# Designing a nanobody against a DUF6221 family protein

Target, a DUF6221 family protein from Actinomycetes: MDELITFLRERLDEDERVASTAGDGGDCGTWTTTGETVDFDQYEISGFHPSTGAHVARHDPARTLREVEAKKRILDELEGFIAEAEDLPQDERNADKAEGFGILRLMALPYSDHPAYQEEWRP

Starting nanobody binder, numbered sequentially: EVQLVESGGGLVQPGGSLRLSCTASGMTSSENIMGWYRQAPGNQRELAATIGGTGLTLYADSVKGRFTISRDKNTVYLQMNSLKPEDTAVYYCHLRLSLSGGGSPDYWGQGTQVTVSS

The predicted pose of the binder on its target:
């Protein structure tokens, strides 16, 4: 359990750092696309296939930071539930921890190609 | 300062119902988990039911199917149906802040007595 939570926090912190340092920092970094061009706020790059440029612009730093915030809030609540489960009657504690693990395993799936990912976490 | 105001306890016959409510105020964060613990005489305080801001719930097996926890913002409710003498306890409202990194502070109500007896 602690290894999976630690893994997720490390991955989310890394995503936040990369997004925060892109463009003008964490409160900007909205990208747009027109034709073969992506506007990265400070500069434009052309020559994209239009579908590639659309994908790039859709996944800008501003969106990444919103995703990370949402995921950190989910992780914090799940960590709280795991703490609450310790106060269940003795014979119930392990079963209820397994439910929290299911959601954590889904949250980790986007990072399944990371070297520290453990295959037993796969849902 | 966080305050938890509970209500709804009392005396009821076996098979009866009660509804507990608890309103929280003074939190520095809206991210929290609220729930109900209970303590029978001579026993340790145990979790009965809890609910998060996302609506996720957790119940002790002894109350599943009979108790329903629900939440409207900072007010939590426990609908207790099919009450049994073994449900007799002091019920405490509980709030845990959902803070990053674990070790989140928690807060307790004063407790409300629920007595199930003929």
């Amino acid at each position: 359990m602690d290894e999976l939570i630690t893994f997720l926090r490390e991955r989310l912190d890394e995503d936040e750092r990369v997004a925060s340092t892109a463009g003008d920092g964490g409160d900007c970094g909205t990208w747009t696309t027109t034709g073969e061009t992506v506007d990265f706020d400070q500069y434009e790059i052309s020559g994209f296939h239009p579908s590639t440029g659309a994908h790039v612009a859709r996944h800008d730093p501003a969106r990444t930071l919103r995703e990370v915030e949402a995921k950190k809030r989910i992780l914090d609540e799940l960590e709280g539930f795991i703490a609450e489960a310790e106060d269940l009657p003795q014979d119930e504690r392990n079963a209820d921890k397994a439910e929290g693990f299911g959601i954590l395993r889904l949250m980790a799936l986007p990072y399944s190609d990371h070297p520290a990912y453990q295959e037993e976490w796969r849902p | 300062e966080v305050q938890l105001v509970e209500s709804g306890g009392g005396l009821v016959q076996p098979g009866g119902s009660l509804r507990l409510s608890c309103t929280a105020s003074g939190m520095t964060s809206s991210e929290n988990i609220m729930g109900w613990y209970r303590q029978a005489p001579g026993n340790q305080r145990e979790l009965a039911a809890t609910i998060g801001g996302t609506g996720l719930t957790l119940y002790a097996d002894s109350v599943k199917g009979r108790f329903t926890i629900s939440r409207d913002k900072n007010t939590v409710y426990l609908q207790m149906n099919s009450l049994k003498p073994e449900d007799t306890a002091v019920y405490y409202c509980h709030l845990r802040l959902s803070l990053s990194g674990g070790g989140s502070p928690d807060y307790w109500g004063q407790g409300t007595q629920v007595t199930v007896s003929s």

All structures and binding outcomes here are computed predictions, not measurements.

## Trial 1: L58V

Q: The binder's Leu58, in CDR2, packs against the target's Phe81, Ala85, Leu88 and Asp96. Does L58V tighten or loosen the modelled complex?

A: It loosens it greatly, leaving no reliable pose. Valine is probably too short to span this largely hydrophobic patch.

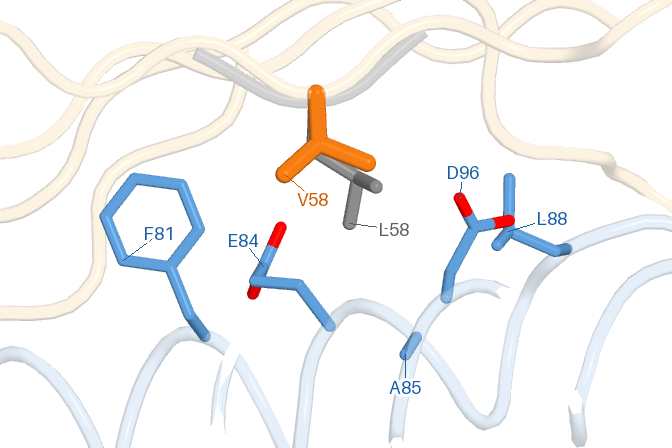
L58V overlaid on the earlier pose near target Phe81, Ala85 and Leu88, with old side chains gray, new ones orange and target residues blue. Throughout, dashed lines are the polar contacts of just the one model drawn; the text follows the consensus of the predictions, so the two can differ.

## Trial 2: G53F+T54V+S98T

Q: The binder's Gly53 and Thr54 (CDR2) hydrogen-bond to target Glu77, while Ser98 (CDR3) touches target Asp76. Does G53F+T54V+S98T strengthen or weaken the predicted complex?

A: Neither, so the starting design stays. Position 54 loses its side-chain bond, but the backbone bonds to Glu77 survive, suggesting they matter more.

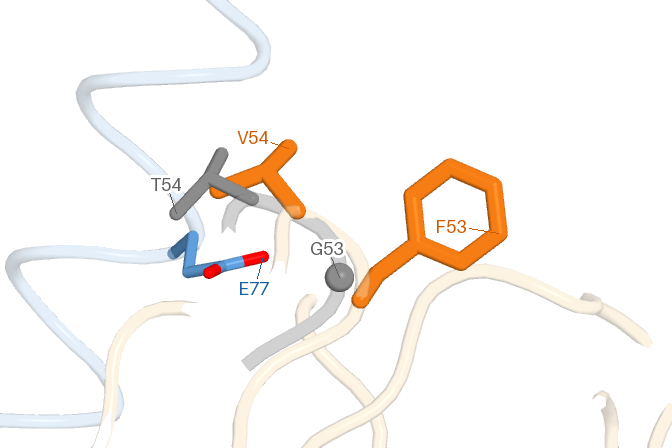
T54V and G53F beside target Glu77.

## Trial 3: I33K+G52K+G101H

Q: The binder's Ile33 (CDR1) rests on target Glu77, Gly80 and Phe81, while Gly52 (CDR2) and Gly101 (CDR3) only graze the target. Would I33K+G52K+G101H mature predicted affinity?

A: No, it erodes it sharply, and no credible pose emerges. Burying lysines near Phe81 may be costly despite the acidic surroundings, though no mutation is isolated.

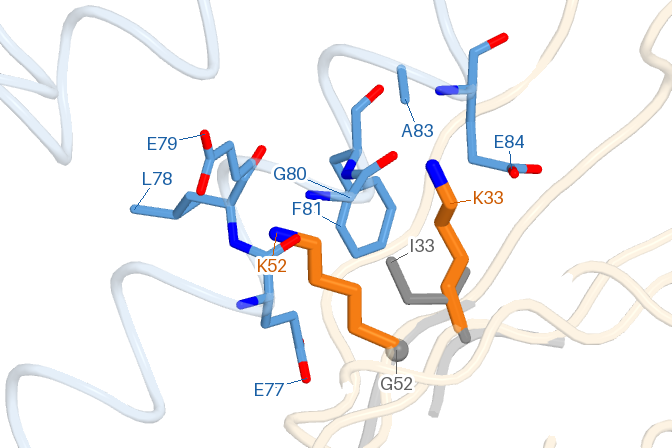
I33K and G52K overlaid on the earlier pose near target Glu77 and Phe81.

## Trial 4: T50N+L58W+S100H

Q: The binder's Thr50 (CDR2) and Leu58 both touch target Phe81, and Ser100 (CDR3) hydrogen-bonds to target Arg9. Is T50N+L58W+S100H bad news for predicted binding?

A: Yes, very bad, with no dependable pose. Tryptophan may overfill the leucine's site, but either other mutation could be responsible.

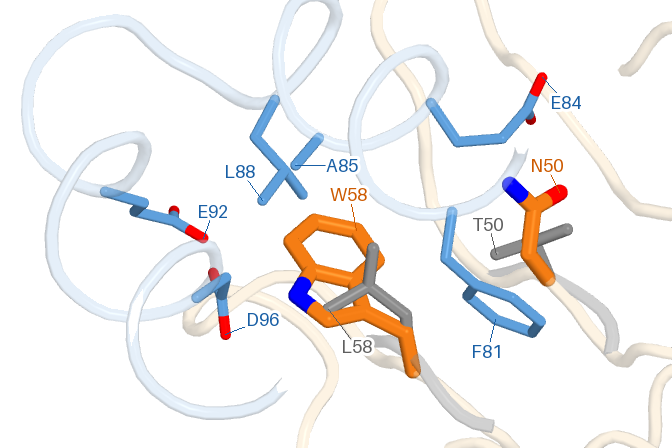
L58W and T50N overlaid on the earlier pose near target Phe81, Glu84 and Leu88.

## Trial 5: I33F

Q: The binder's Ile33 lies against target Glu77, Gly80 and Phe81. Is I33F likely to make the binder stickier in the model?

A: Yes, likely stickier, and it becomes the best design so far. Phe33 keeps those contacts and reaches target Glu84, which also gains a hydrogen bond from binder Thr50. The broad ring probably covers the flat helix surface at Gly80 better.

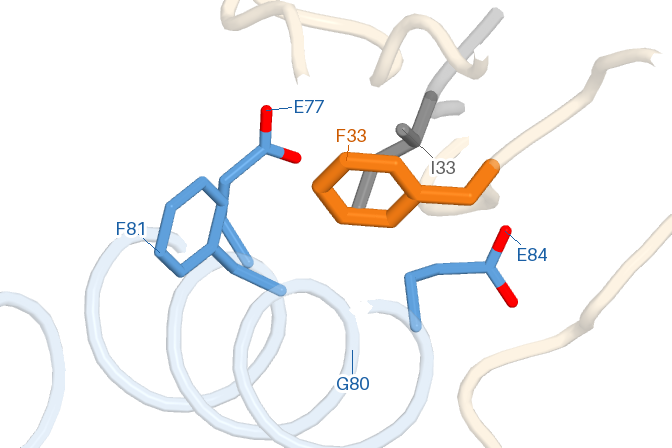
I33F against target Glu77, Gly80, Phe81 and Glu84.

## Trial 6: E31L

Q: In the I33F design, the binder's Glu31 (CDR1) touches target Arg73. Is the E31L variant predicted to bind worse?

A: Yes, far worse, without a convincing pose. Leucine probably suits this charged edge less than a polar residue does.

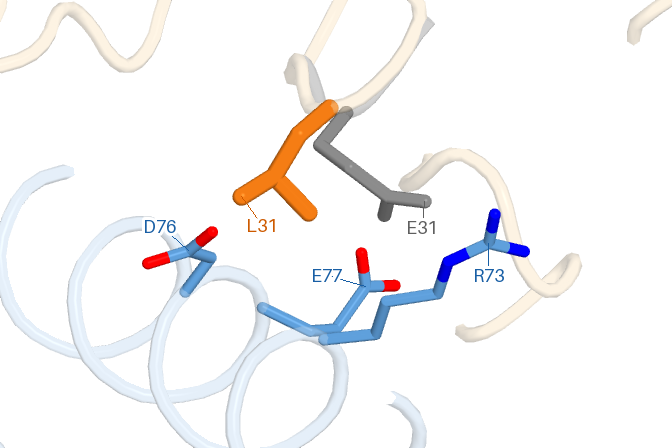
E31L overlaid on the earlier pose near target Arg73, Asp76 and Glu77.

## Trial 7: E31L+F33I+L58N

Q: The binder's Glu31 meets target Arg73, while Phe33 and Leu58 share target Phe81 and Glu84. Does E31L+F33I+L58N tighten or loosen the modelled complex?

A: It loosens it drastically, and no pose is trustworthy. E31L does this alone and F33I undoes a gain, so the effect of L58N is unknown.

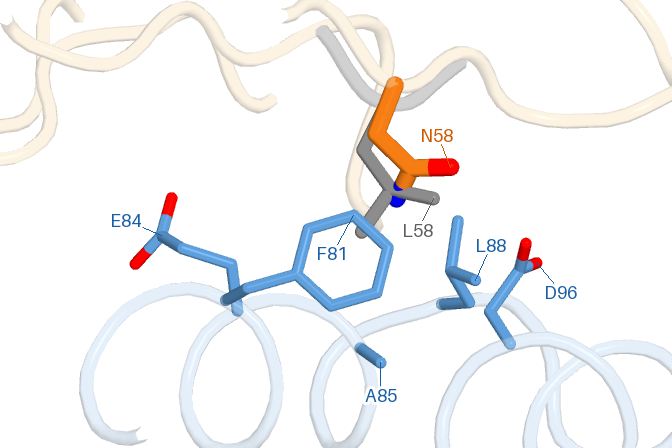
L58N overlaid on the earlier pose near target Phe81, Ala85 and Leu88.

## Trial 8: F33Y+T54V+Y59W

Q: The binder's Phe33 and Thr54 contact target Glu77, and Tyr59 (CDR2) skims target Leu88 and Glu92. Does F33Y+T54V+Y59W strengthen or weaken the predicted complex?

A: Neither, so I33F remains the best design so far. Tyr33 keeps the ring's packing and hydrogen-bonds to Glu77, perhaps offsetting the bonds lost at position 54. Trp59 stays peripheral.

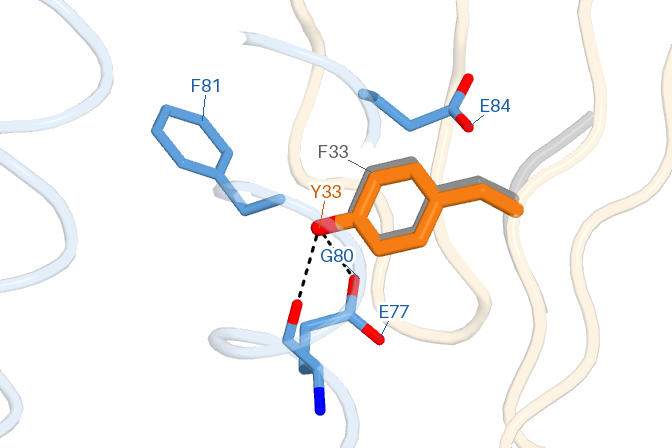
F33Y against target Glu77, Gly80, Phe81 and Glu84.

## Trial 9: T57P

Q: The binder's Thr57 (CDR2) only brushes target Phe81. Would T57P mature predicted affinity?

A: No, it erodes it. Proline makes equally little contact, and binder Thr50 loses its hydrogen bond to target Glu84. Proline may strain the backbone beside Leu58, but the contacts give no firm explanation.

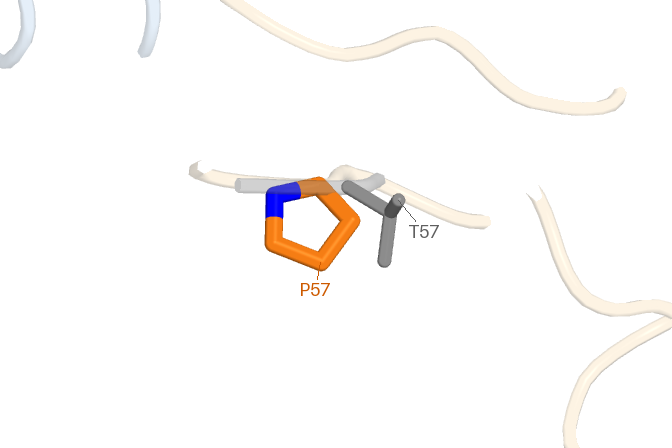
T57P, with no target residue near enough to draw.

## Trial 10: T54L

Q: The binder's Thr54 bonds to target Glu77 through both backbone and side chain. Is T54L bad news for predicted binding?

A: No, neither good nor bad, and it is not kept. Leu54 packs against target Arg73 and Glu77, and the backbones of binder Gly53, Gly55 and Leu56 now bond to Glu77. These gains may simply balance the lost hydroxyl.

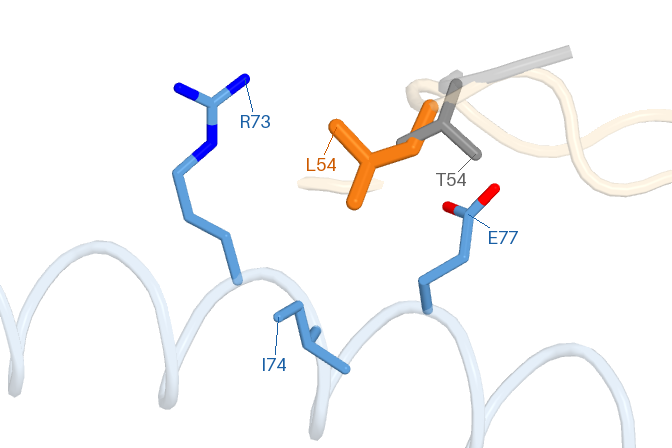
T54L beside target Arg73, Ile74 and Glu77.

## Trial 11: L56F+T57N+L58G

Q: The binder's Leu56 (CDR2) and Leu58 press on target Phe81, which Thr57 grazes. Is L56F+T57N+L58G likely to make the binder stickier in the model?

A: No, likely far less sticky, with no reliable pose. Removing the Leu58 side chain is a plausible cause, since merely shortening it is damaging.

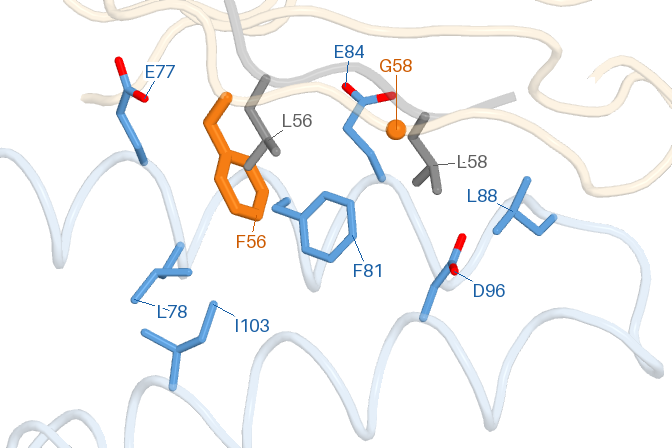
L58G and L56F near target Phe81, Glu84 and Leu88.

## Trial 12: G52K+G53N+R96G

Q: The binder's Gly52 and Gly53 skim target Glu77, and its Arg96 (CDR3) forms salt bridges with target Glu84 and Asp87. Is the G52K+G53N+R96G variant predicted to bind worse?

A: Yes, much worse, and no credible pose remains. Glycine cannot make those salt bridges, though crowding by Lys52 could also be responsible.

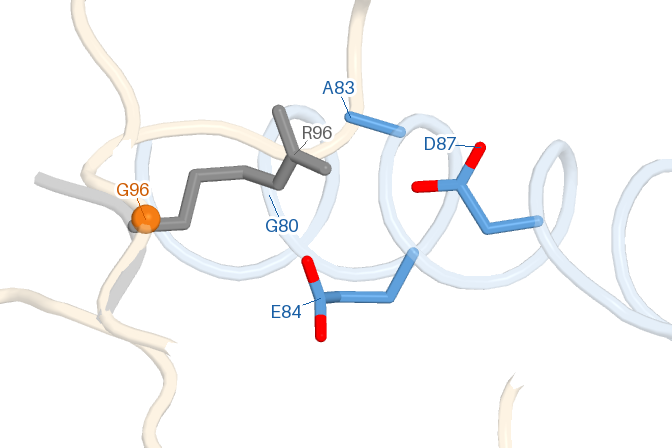
R96G overlaid on the earlier pose near target Glu84 and Asp87.

## Trial 13: G52L

Q: The binder's Gly52 makes only faint contact with target Glu77. Does G52L tighten or loosen the modelled complex?

A: It loosens it. Leu52 packs against target Glu77 and Phe81, but binder Phe33 loses touch with Phe81 and Glu84. Glycine apparently leaves room that the ring needs.

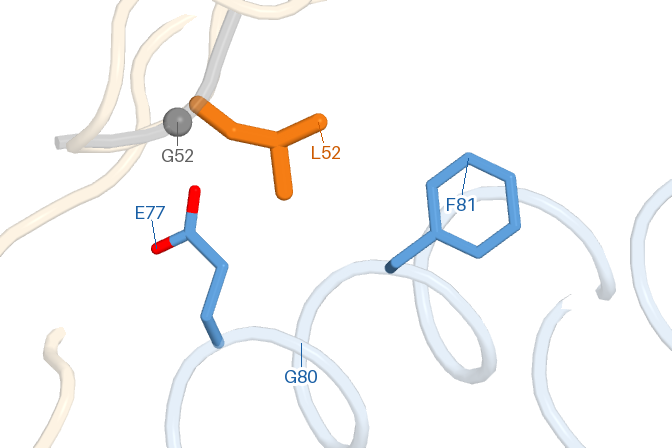
G52L beside target Glu77, Gly80 and Phe81.

## Trial 14: T50D

Q: The binder's Thr50 touches and hydrogen-bonds to target Glu84. Does T50D strengthen or weaken the predicted complex?

A: It weakens it severely, leaving no dependable pose. Aspartate replaces a hydrogen-bond donor with a negative charge that probably repels Glu84.

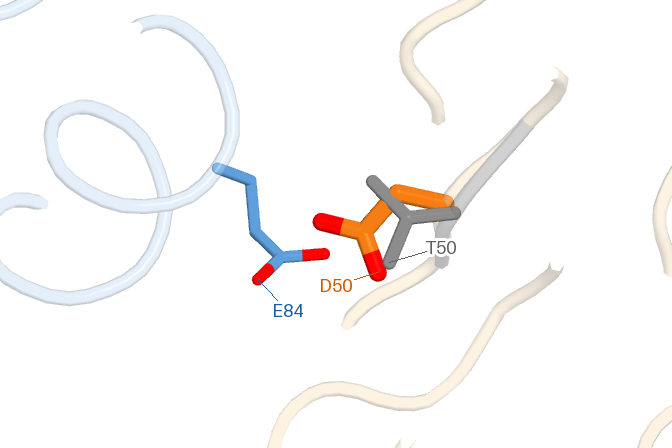
T50D overlaid on the earlier pose beside target Glu84.

## Trial 15: L58F+Y59R+S98Y

Q: The binder's Leu58 fills the patch around target Phe81 and Leu88, while Tyr59 grazes Leu88 and Ser98 grazes target Asp76. Would L58F+Y59R+S98Y mature predicted affinity?

A: No, it erodes it steeply, with no convincing pose. The mutations are not separated, but every replacement of Leu58 has accompanied a large loss, suggesting its shape matters.

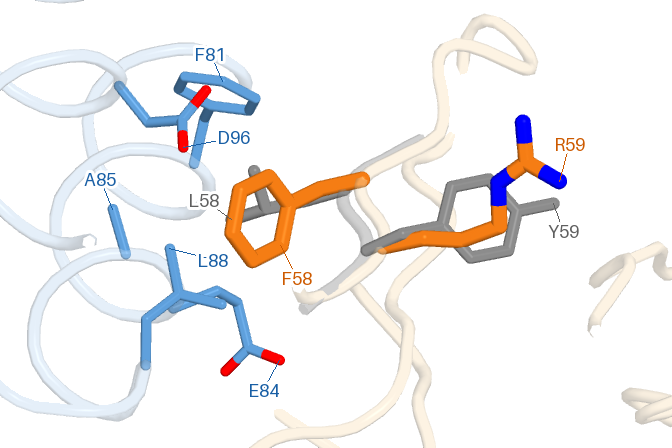
L58F and Y59R overlaid on the earlier pose near target Phe81, Ala85 and Leu88.

## Trial 16: E31N+T54L+S98Y

Q: The binder's Glu31 touches target Arg73, Thr54 bonds to target Glu77, and Ser98 brushes target Asp76. Is E31N+T54L+S98Y bad news for predicted binding?

A: No, it is good news, and all three mutations are kept. Tyr98 lies over target Gly80 and Ala83 and hydrogen-bonds to Glu84. Leu54 reaches Arg73, and the surrounding backbone again cradles Glu77. Asn31 only skims Asp76, so position 31 apparently needs no charge. T54L alone changes little, which makes Tyr98 a plausible source of the gain, but its effect is not isolated.

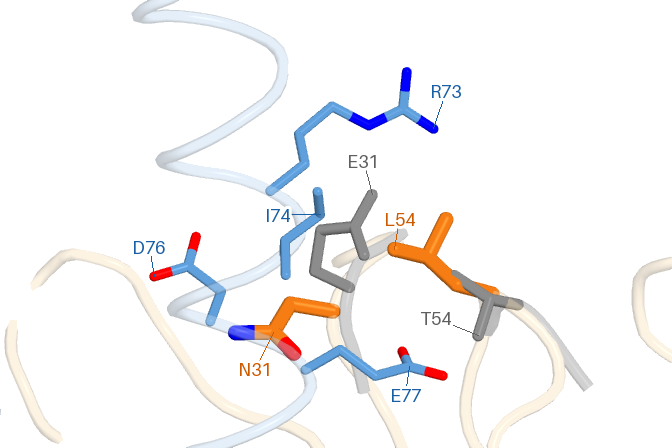
T54L and E31N near target Arg73, Asp76 and Glu77.

## The final design

The best design overall carries E31N+I33F+T54L+S98Y. It is predicted to bind far better than the start, with moderate confidence in the modelled interface.

Final sequence: EVQLVESGGGLVQPGGSLRLSCTASGMTSSNNFMGWYRQAPGNQRELAATIGGLGLTLYADSVKGRFTISRDKNTVYLQMNSLKPEDTAVYYCHLRLYLSGGGSPDYWGQGTQVTVSS

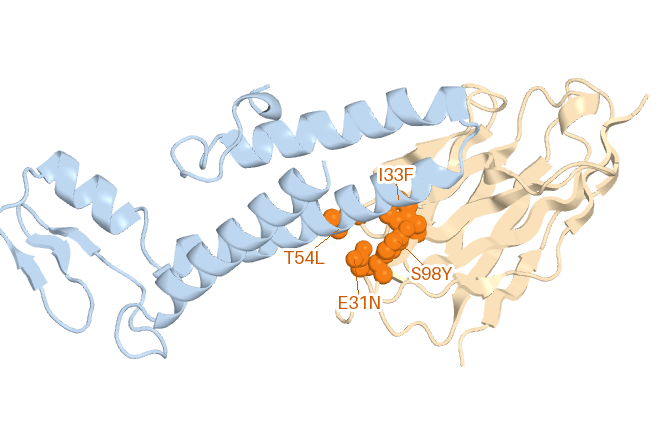
The final complex, with the target pale blue, the binder pale orange and the changed side chains as orange spheres.

## What this target wants

The predictions favor a binder that covers the helix face from target Arg73 to Asp87 and the adjoining Leu88. They favor leucine at binder position 58 against target Phe81, Ala85 and Leu88, an aromatic ring at 33 over Gly80 and Phe81, and probably tyrosine at 98 over Gly80 and Ala83.

The target's acidic residues suit hydrogen-bond donors and a well-placed positive charge. Binder Arg96 pairs with Glu84 and Asp87, framework Tyr37 bonds to Asp87, and the backbone of positions 53 to 56 holds Glu77. Threonine, valine and leucine all appear acceptable at 54.

In the binder, the predictions argue against shortening Leu58, adding bulk at 52, or placing an acid at 50, proline at 57 or leucine at 31. New contacts seem to help only when they leave the packing around target Phe81 intact.